Student: The target is adhesion G-protein coupled receptor G4-like isoform X1, from Boreoeutheria, possibly just one domain of it: MRSPKADPKLHELLHLYGKKVYTMKEHIICQKFYGLILMLSGTFLSDALSLKGKRLDFYGRADTYVSLTNTVPELSRFTACIDLVFVDDKSSDWMAFSYVGREDIDLGLAGDHQQLILYNLGRTFYIRYQLTPFQWHTICLIWDGVKGRLELFLNTERILVVMDQPQSLTPNGTLILGHFLKNWDSQVKSPLPGFAGSLYYFQLWDHVLENEDFMKCLGGNVVSWEEDVWLINKVIPTVDMRLRCCE

The starting binder is this nanobody: QVQLVESGGGVVQPGRSLRLSCAASGFTFSSYEMGWYRQAPGKQRELVASINPDGSRTNYADSVKGRFTISRDNSKNTMYLQMNSLKPEDTAVYYCATGYVDVSEKNTDLHWGQGTQVTVSS

The two are predicted to dock like this:
């Protein structure tokens, strides 16, 4: 495992990130941050740790990912949110997160240079929208599986609304950030596509949030960025005091 | 610009069949999931069937399983819905839709056709 300081390409990307993602006028002072980091003796292939106050930086390598160590229950309603930023506007296909139940992606957010690709319960939706590079975006997916209503929000703006077949999210799937799983029962990870950018603040709730709550720093009650423990493969989480929810 | 044109609707007796067609243009048809929706008077629009880009995966509403078959011909940019054993409850306007949205066109909904009326009555 390489540290960020030892990888010249990661160093270059982090330098560019600091120049283009944050402005001097938008500093958010993180008051206090304490994290428990558990270093496993003799093995540095992956670590389990909390992501409080940290972002995950990816630079297009297919072998980097982060996975949830906890299980996800069956959900008839849910809200999933994630913050993301691109630091390369020339990327090929990418996957911000995926949740794989049995054979296929049951929930996921991906895209390319022209569109977002949303996977929801056997359906695939393509939203032509060019995310502005070097800016954080909050993307929230809302599923009311009793009504069969799907909504997607970018920041606070609804960019998709669709009626679909009522159904629930399959329990006990595998949640992966920054990468795509081929198969829920396999250790083989697809090497492509890879994400080039940063991910932050993945949250999952078992209910429909009101859109005014998306930008609040509320922790998910099913998956919480700050409260859950994550298995981290070849990614070193970066402390960032300018993240919008650093407290 | 995306254009979707439905055809094949009409008035039929219960138990008969109809075949709907959706001609698509203005986008790369073979790259996107497509679907049929229907809306009866006073009801909200509901998904009837969907089909993935290469046609290998289909989904159906429970109310039509075993009676309706969705298909597509990517060489003709056309999607189809074969509706067998029609019931009065199938009476609705049927719409085709893409799984493609372009937010730059200030549209937060799927692209829809104008719809074709299907009426099942004796």
């Amino acid at each position: 495992m390489r540290s960020p300081k030892a990888d010249p390409k990661l160093h270059e990307l982090l330098h560019l990130y600091g120049k283009k993602v944050y402005t001097m006028k938008e500093h958010i002072i993180c008051q206090k941050f304490y994290g428990l980091i558990l270093m496993l003796s003799g093995t540095f292939l992956s670590d389990a740790l909390s992501l409080k106050g940290k972002r995950l930086d990816f630079y297009g390598r297919a072998d980097t990912y982060v996975s949830l160590t906890n299980t996800v229950p069956e959900l008839s309603r849910f809200t999933a949110c994630i913050d993301l930023v691109f630091v390369d506007d020339k990327s090929s296909d990418w996957m911000a997160f995926s949740y794989v139940g049995r054979e296929d992606i049951d929930l996921g957010l991906a895209g390319d240079h022209q569109q977002l690709i949303l996977y929801n319960l056997g359906r695939t939706f393509y939203i032509r929208y060019q995310l502005t590079p070097f800016q954080w975006h909050t993307i929230c997916l809302i599923w009311d599986g009793v009504k069969g209503r799907l909504e997607l929000f970018l920041n606070t703006e609804r960019i998709l609304v669709v009626m679909d077949q009522p159904q629930s999210l399959t329990p006990n799937g595998t949640l992966i950030l920054g990468h795509f799983l081929k198969n829920w029962d396999s250790q083989v990870k697809s090497p492509l596509p890879g994400f080039a950018g940063s991910l932050y603040y993945f949250q999952l709730w078992d209910h429909v949030l009101e859109n005014e709550d998306f930008m609040k720093c509320l922790g998910g009650n099913v998956v919480s960025w700050e409260e859950d423990v994550w298995l981290i493969n070849k990614v070193i989480p970066t402390v960032d005091m300018r993240l919008r929810c650093c407290e | 610009q995306v254009q979707l044109v439905e055809s094949g609707g009409g008035v039929v007796q219960p138990g008969r069949s109809l075949r709907l067609s959706c001609a698509a243009s203005g986008f790369t048809f073979s790259s996107y999931e497509m679907g049929w929706y229907r809306q009866a008077p006073g009801k909200q629009r509901e998904l009837v069937a969907s089909i993935n880009p290469d046609g290998s995966r289909t989904n159906y509403a429970d109310s039509v399983k075993g009676r309706f078959t969705i298909s597509r011909d990517n060489s003709k940019n056309t999607m189809y819905l074969q509706m067998n054993s029609l019931k009065p409850e199938d009476t609705a306007v049927y719409y085709c839709a893409t799984g493609y949205v372009d937010v730059s066109e200030k549209n937060t909904d799927l692209h829809w056709g104008q719809g074709t009326q299907v009426t099942v009555s004796s």

Where does it sit?

Tutor: On target strands spanning R123 to R128 and R158 to M163, and on nearby loop residues, including D104, Y129 and D164. The binder's CDR3 loop pairs with both strands through backbone hydrogen bonds, while CDR1, CDR2 and the framework gather around target R123. Numbering is sequential along each chain, with no antibody scheme. All structures and binding effects here are inferred by computation, not measured.

Student: What happens in the opening round, with S50Q?

Tutor: The binder's S50, in CDR2, rests against target R123. With glutamine, predicted binding is reduced, so the starting design stays. The variant cannot be placed reliably, but a longer side chain may crowd the arginine.

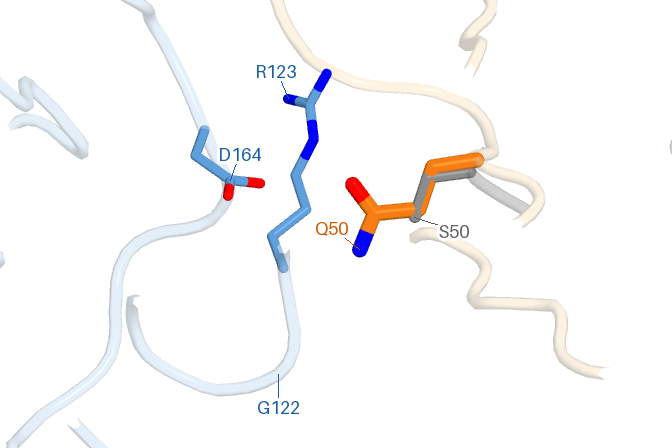
S50Q near target G122, R123 and D164, with the old side chain gray, the new one orange and target residues blue. These views use one predicted model apiece and draw its polar contacts as dashes; the text follows the consensus of the predictions, so the two can differ.

Student: And Y100D?

Tutor: Y100, in the binder's CDR3, lies against target R128. The calculation strongly disfavors this mutation, and yields no dependable pose. Aspartate beside arginine sounds attractive, but the broad tyrosine ring probably offers a surface that a small carboxylate cannot replace.

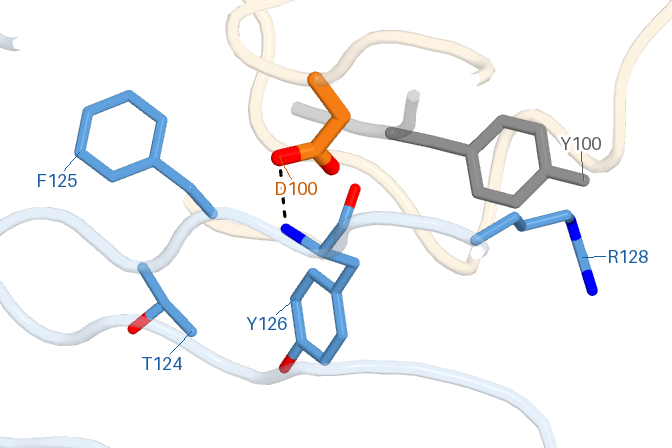
Y100D, with target T124, F125, Y126 and R128.

Student: What about E33D together with N59D?

Tutor: E33, in CDR1, presses against target R123, forms a salt bridge with it and hydrogen-bonds to the backbone of T124. N59, in CDR2, only grazes target G122. The pair is expected to give a much weaker binder, whose placement is uncertain. Aspartate keeps glutamate's charge but may be too short to reach the same partners, although N59D could share the blame.

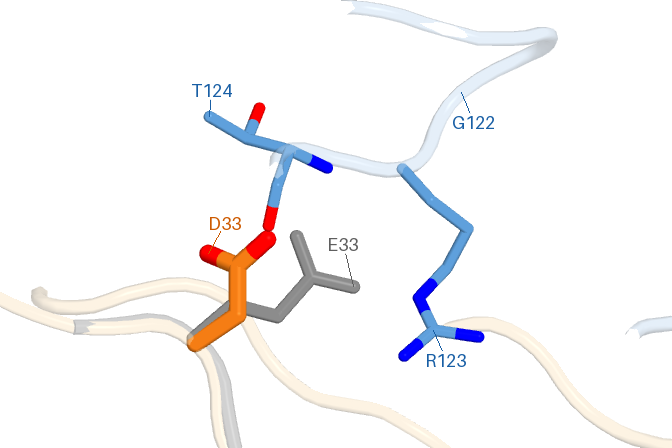
E33D laid onto the earlier design's pose, with target G122, R123 and T124.

Student: How does V101Q fare?

Tutor: V101, in CDR3, makes backbone hydrogen bonds with target Y126 and R128 and nestles against L160. Predicted binding is greatly reduced, and no trustworthy structure emerges. Valine is nonpolar and suits an extended strand, so flexible, polar glutamine may undermine both packing and pairing.

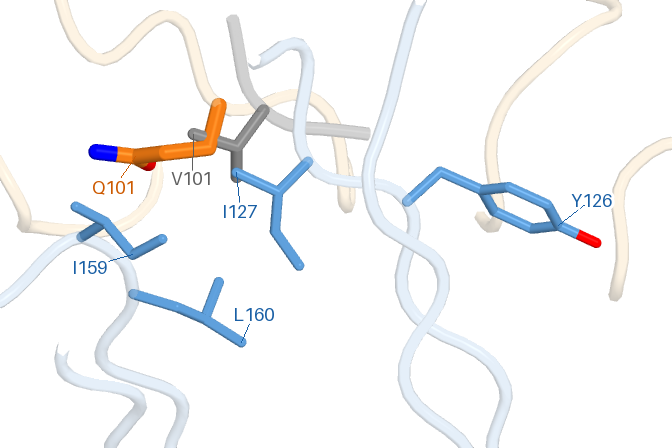
V101Q, with target Y126, I127, I159 and L160.

Student: And V103S, further along that loop?

Tutor: V103 pairs with the backbone of target R128 and leans on Y129. Serine is disfavored by the calculation. Its contacts are unresolved, but since it has the same backbone groups, the loss of nonpolar surface is a plausible cause.

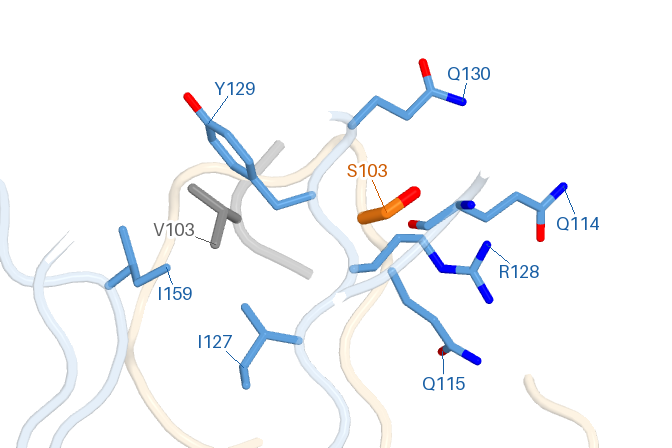
V103S laid onto the earlier design's pose, with target Q114, Q115, I127, R128, Y129, Q130 and I159.

Student: What comes of Y100I with S104D?

Tutor: Both are CDR3 positions beside target R128, which Y100 lies against and S104 merely brushes. Predicted binding is reduced, leaving the start as the best design so far. There is no reliable pose, and the two effects cannot be separated. Still, the result fits the idea that R128 prefers a flat ring at binder position 100.

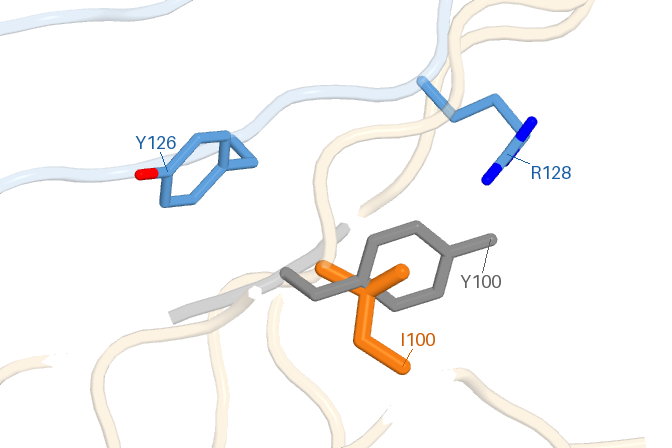
Y100I laid onto the earlier design's pose, with target Y126 and R128.

Student: What does K106G do?

Tutor: K106, in CDR3, has no lasting contact with the target. Predicted binding is improved, and the mutation is carried forward. Glycine has no lasting contact either, though binder N59 gains a hydrogen bond to the backbone of target G122. Perhaps glycine lets the loop turn more easily; the local contacts don't explain the gain.

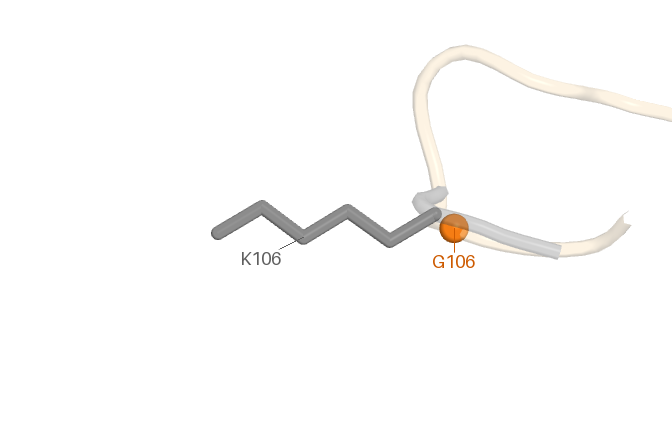
K106G, with no target residue close enough to draw.

Student: And L110M?

Tutor: L110, in CDR3, sits against target F125 and V162. This variant is expected to be a weaker binder than the best design so far, so leucine stays. Methionine keeps V162 but loses F125, suggesting that a branched side chain fills this nonpolar patch better.

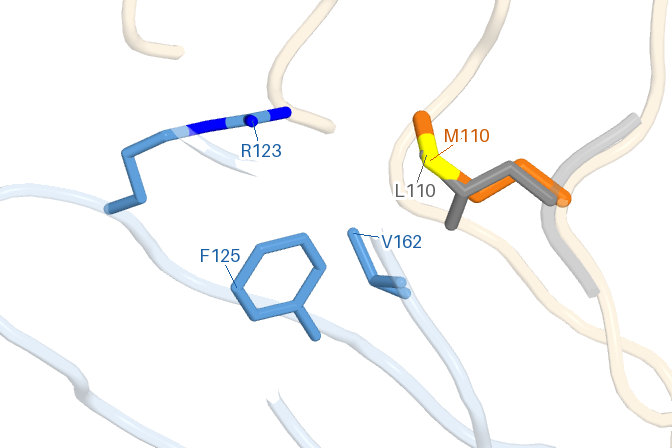
L110M, with target R123, F125 and V162.

Student: How about G99D?

Tutor: G99, in CDR3, pairs with the backbone of target Y126. Aspartate is strongly disfavored by the calculation and is dropped. Its position cannot be modelled with confidence. One possibility is that tucking a charged group against the target strand costs too much lost hydration, even with R123 nearby.

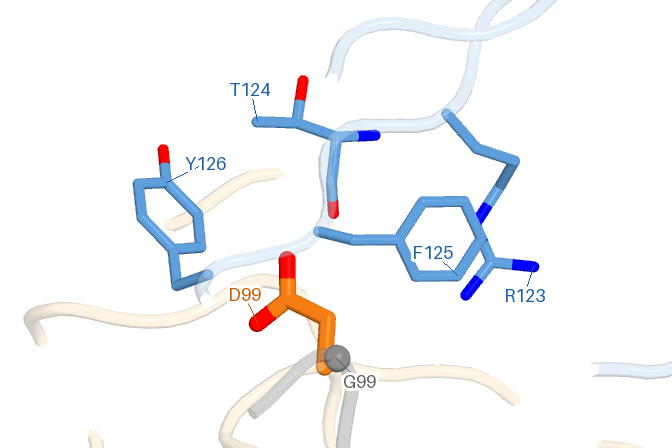
G99D, with target R123, T124, F125 and Y126.

Student: What happens with S31K and G106K together?

Tutor: S31, in CDR1, just skims target Y126, and G106 has no persistent partner. Predicted binding is reduced, so the pair is set aside. K31 lightly touches target Q114 and Y126, K106 still lacks a partner, and binder T108 gains contact with target L160. Undoing the favorable K106G may account for the loss, but this round doesn't isolate it.

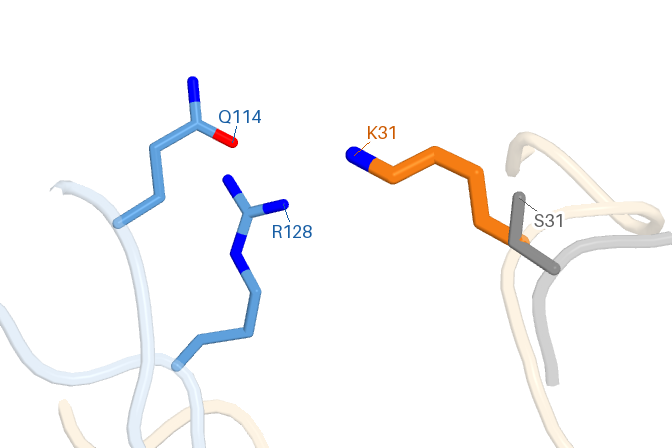
S31K, with target Q114 and R128.

Student: And P53K with G99N?

Tutor: P53, in CDR2, scarcely reaches target Y126, while G99 has its backbone bond to that residue. The calculation favors this pair, and both join K106G in the best design so far. K53 makes no stable contact. N99 keeps the backbone pairing, lies against target F125, and hydrogen-bonds to R123 and the backbone of T124. The backbone of binder Y60 also gains a hydrogen bond to target Q165. A neutral amide that both donates and accepts hydrogen bonds may fit where aspartate does not, but neither mutation can take sole credit.

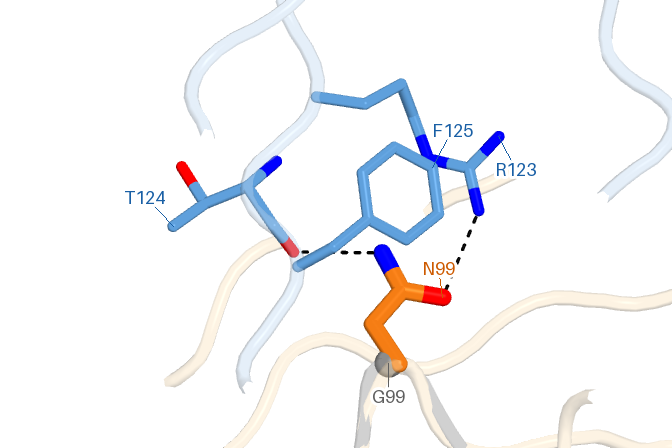
G99N, with target R123, T124 and F125.

Student: What about D102T?

Tutor: In the best design so far, D102 of CDR3 rests against target R128. Predicted binding is essentially unchanged, and aspartate stays. Threonine keeps that contact. Binder V101 gains packing with target I127, while binder Y60 and V103 lose their hydrogen bonds to target Q165 and R128, respectively. A negative charge seems dispensable here.

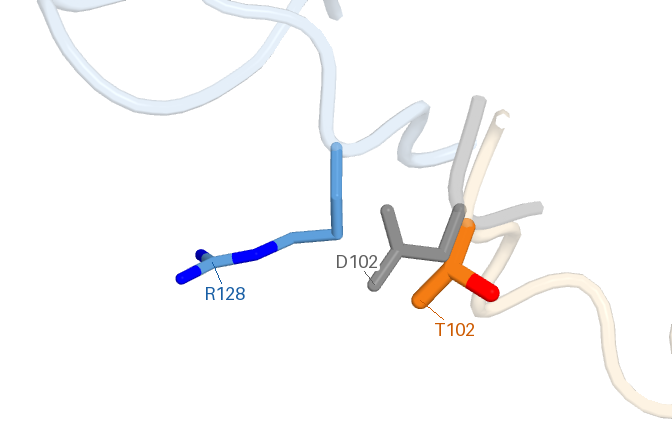
D102T, with target R128.

Student: How does S31K do on its own?

Tutor: S31 still only skims target Y126. The variant is expected to be a stronger binder, and it becomes the best design so far. K31 touches Y126 just as faintly, so contacts offer no explanation. The result points to G106K as the earlier problem, though the binder has also changed at positions 53 and 99 since that round.

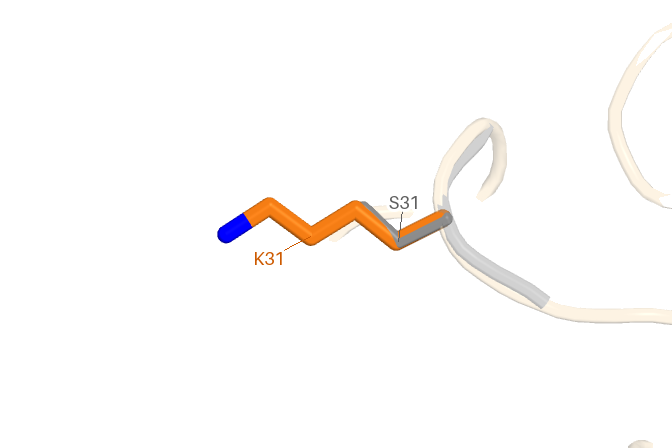
S31K, with no target residue near enough to show.

Student: And T108F?

Tutor: T108, in CDR3, lies against target I159 and pairs with the backbone of V161. Predicted binding is reduced, so threonine stays. Phenylalanine keeps both interactions and adds target R158, while binder N59 gains a hydrogen bond to the backbone of target G122. These contacts don't explain the loss, though the bulky ring might strain the loop.

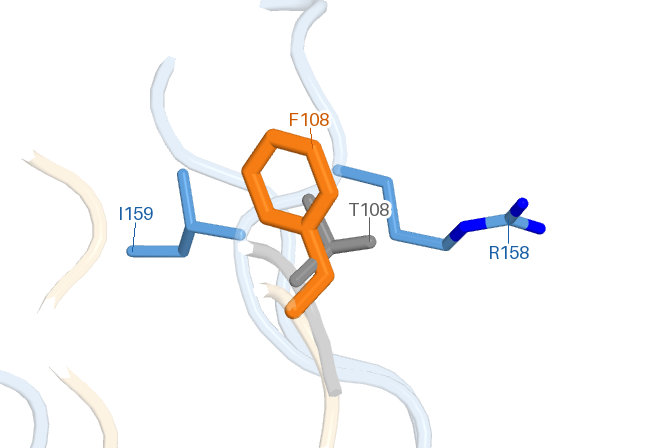
T108F, with target R158 and I159.

Student: Which design is best overall?

Tutor: The one carrying S31K, P53K, G99N and K106G: QVQLVESGGGVVQPGRSLRLSCAASGFTFSKYEMGWYRQAPGKQRELVASINKDGSRTNYADSVKGRFTISRDNSKNTMYLQMNSLKPEDTAVYYCATNYVDVSEGNTDLHWGQGTQVTVSS

Its predicted binding is greatly improved over the start, with moderate confidence in the modelled interface.

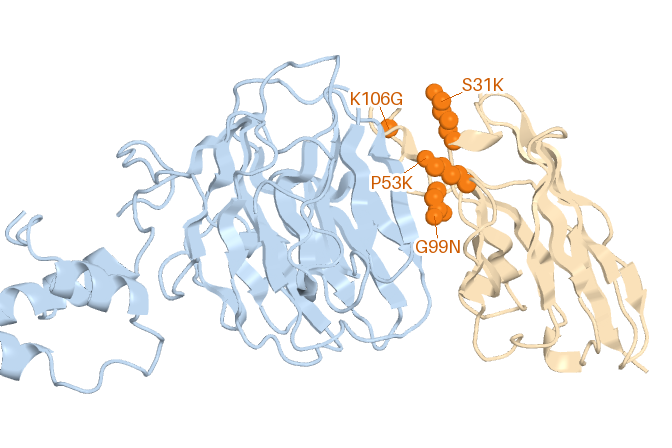
The final complex, with the target pale blue, the binder pale orange and side chains that differ from the start as orange spheres.

Student: So what does this target want from a binder?

Tutor: The predictions favor a CDR3 whose backbone pairs with target Y126, R128 and V161 through binder positions 99, 101, 103 and 108. Along it, they favor branched nonpolar side chains at V101, V103 and L110, an aromatic ring at Y100 against target R128, and compact threonine at 108. Position 102 accepts aspartate or threonine.

Around target R123, the favored binder has a long acidic E33, a small S50 and a neutral N99, the last assessed only alongside K53. In the model, framework Y37 and L47 also engage that arginine, and binder R57 forms a salt bridge with target D104, though no round varies these three. Binder G106 and K31 are favored despite little direct contact.

The predictions argue against aspartate at 99 or 100, polar replacements for the two valines, methionine at 110 and extra bulk at 50 or 108. Neither an acid near a target arginine nor an added contact is enough to ensure better predicted binding.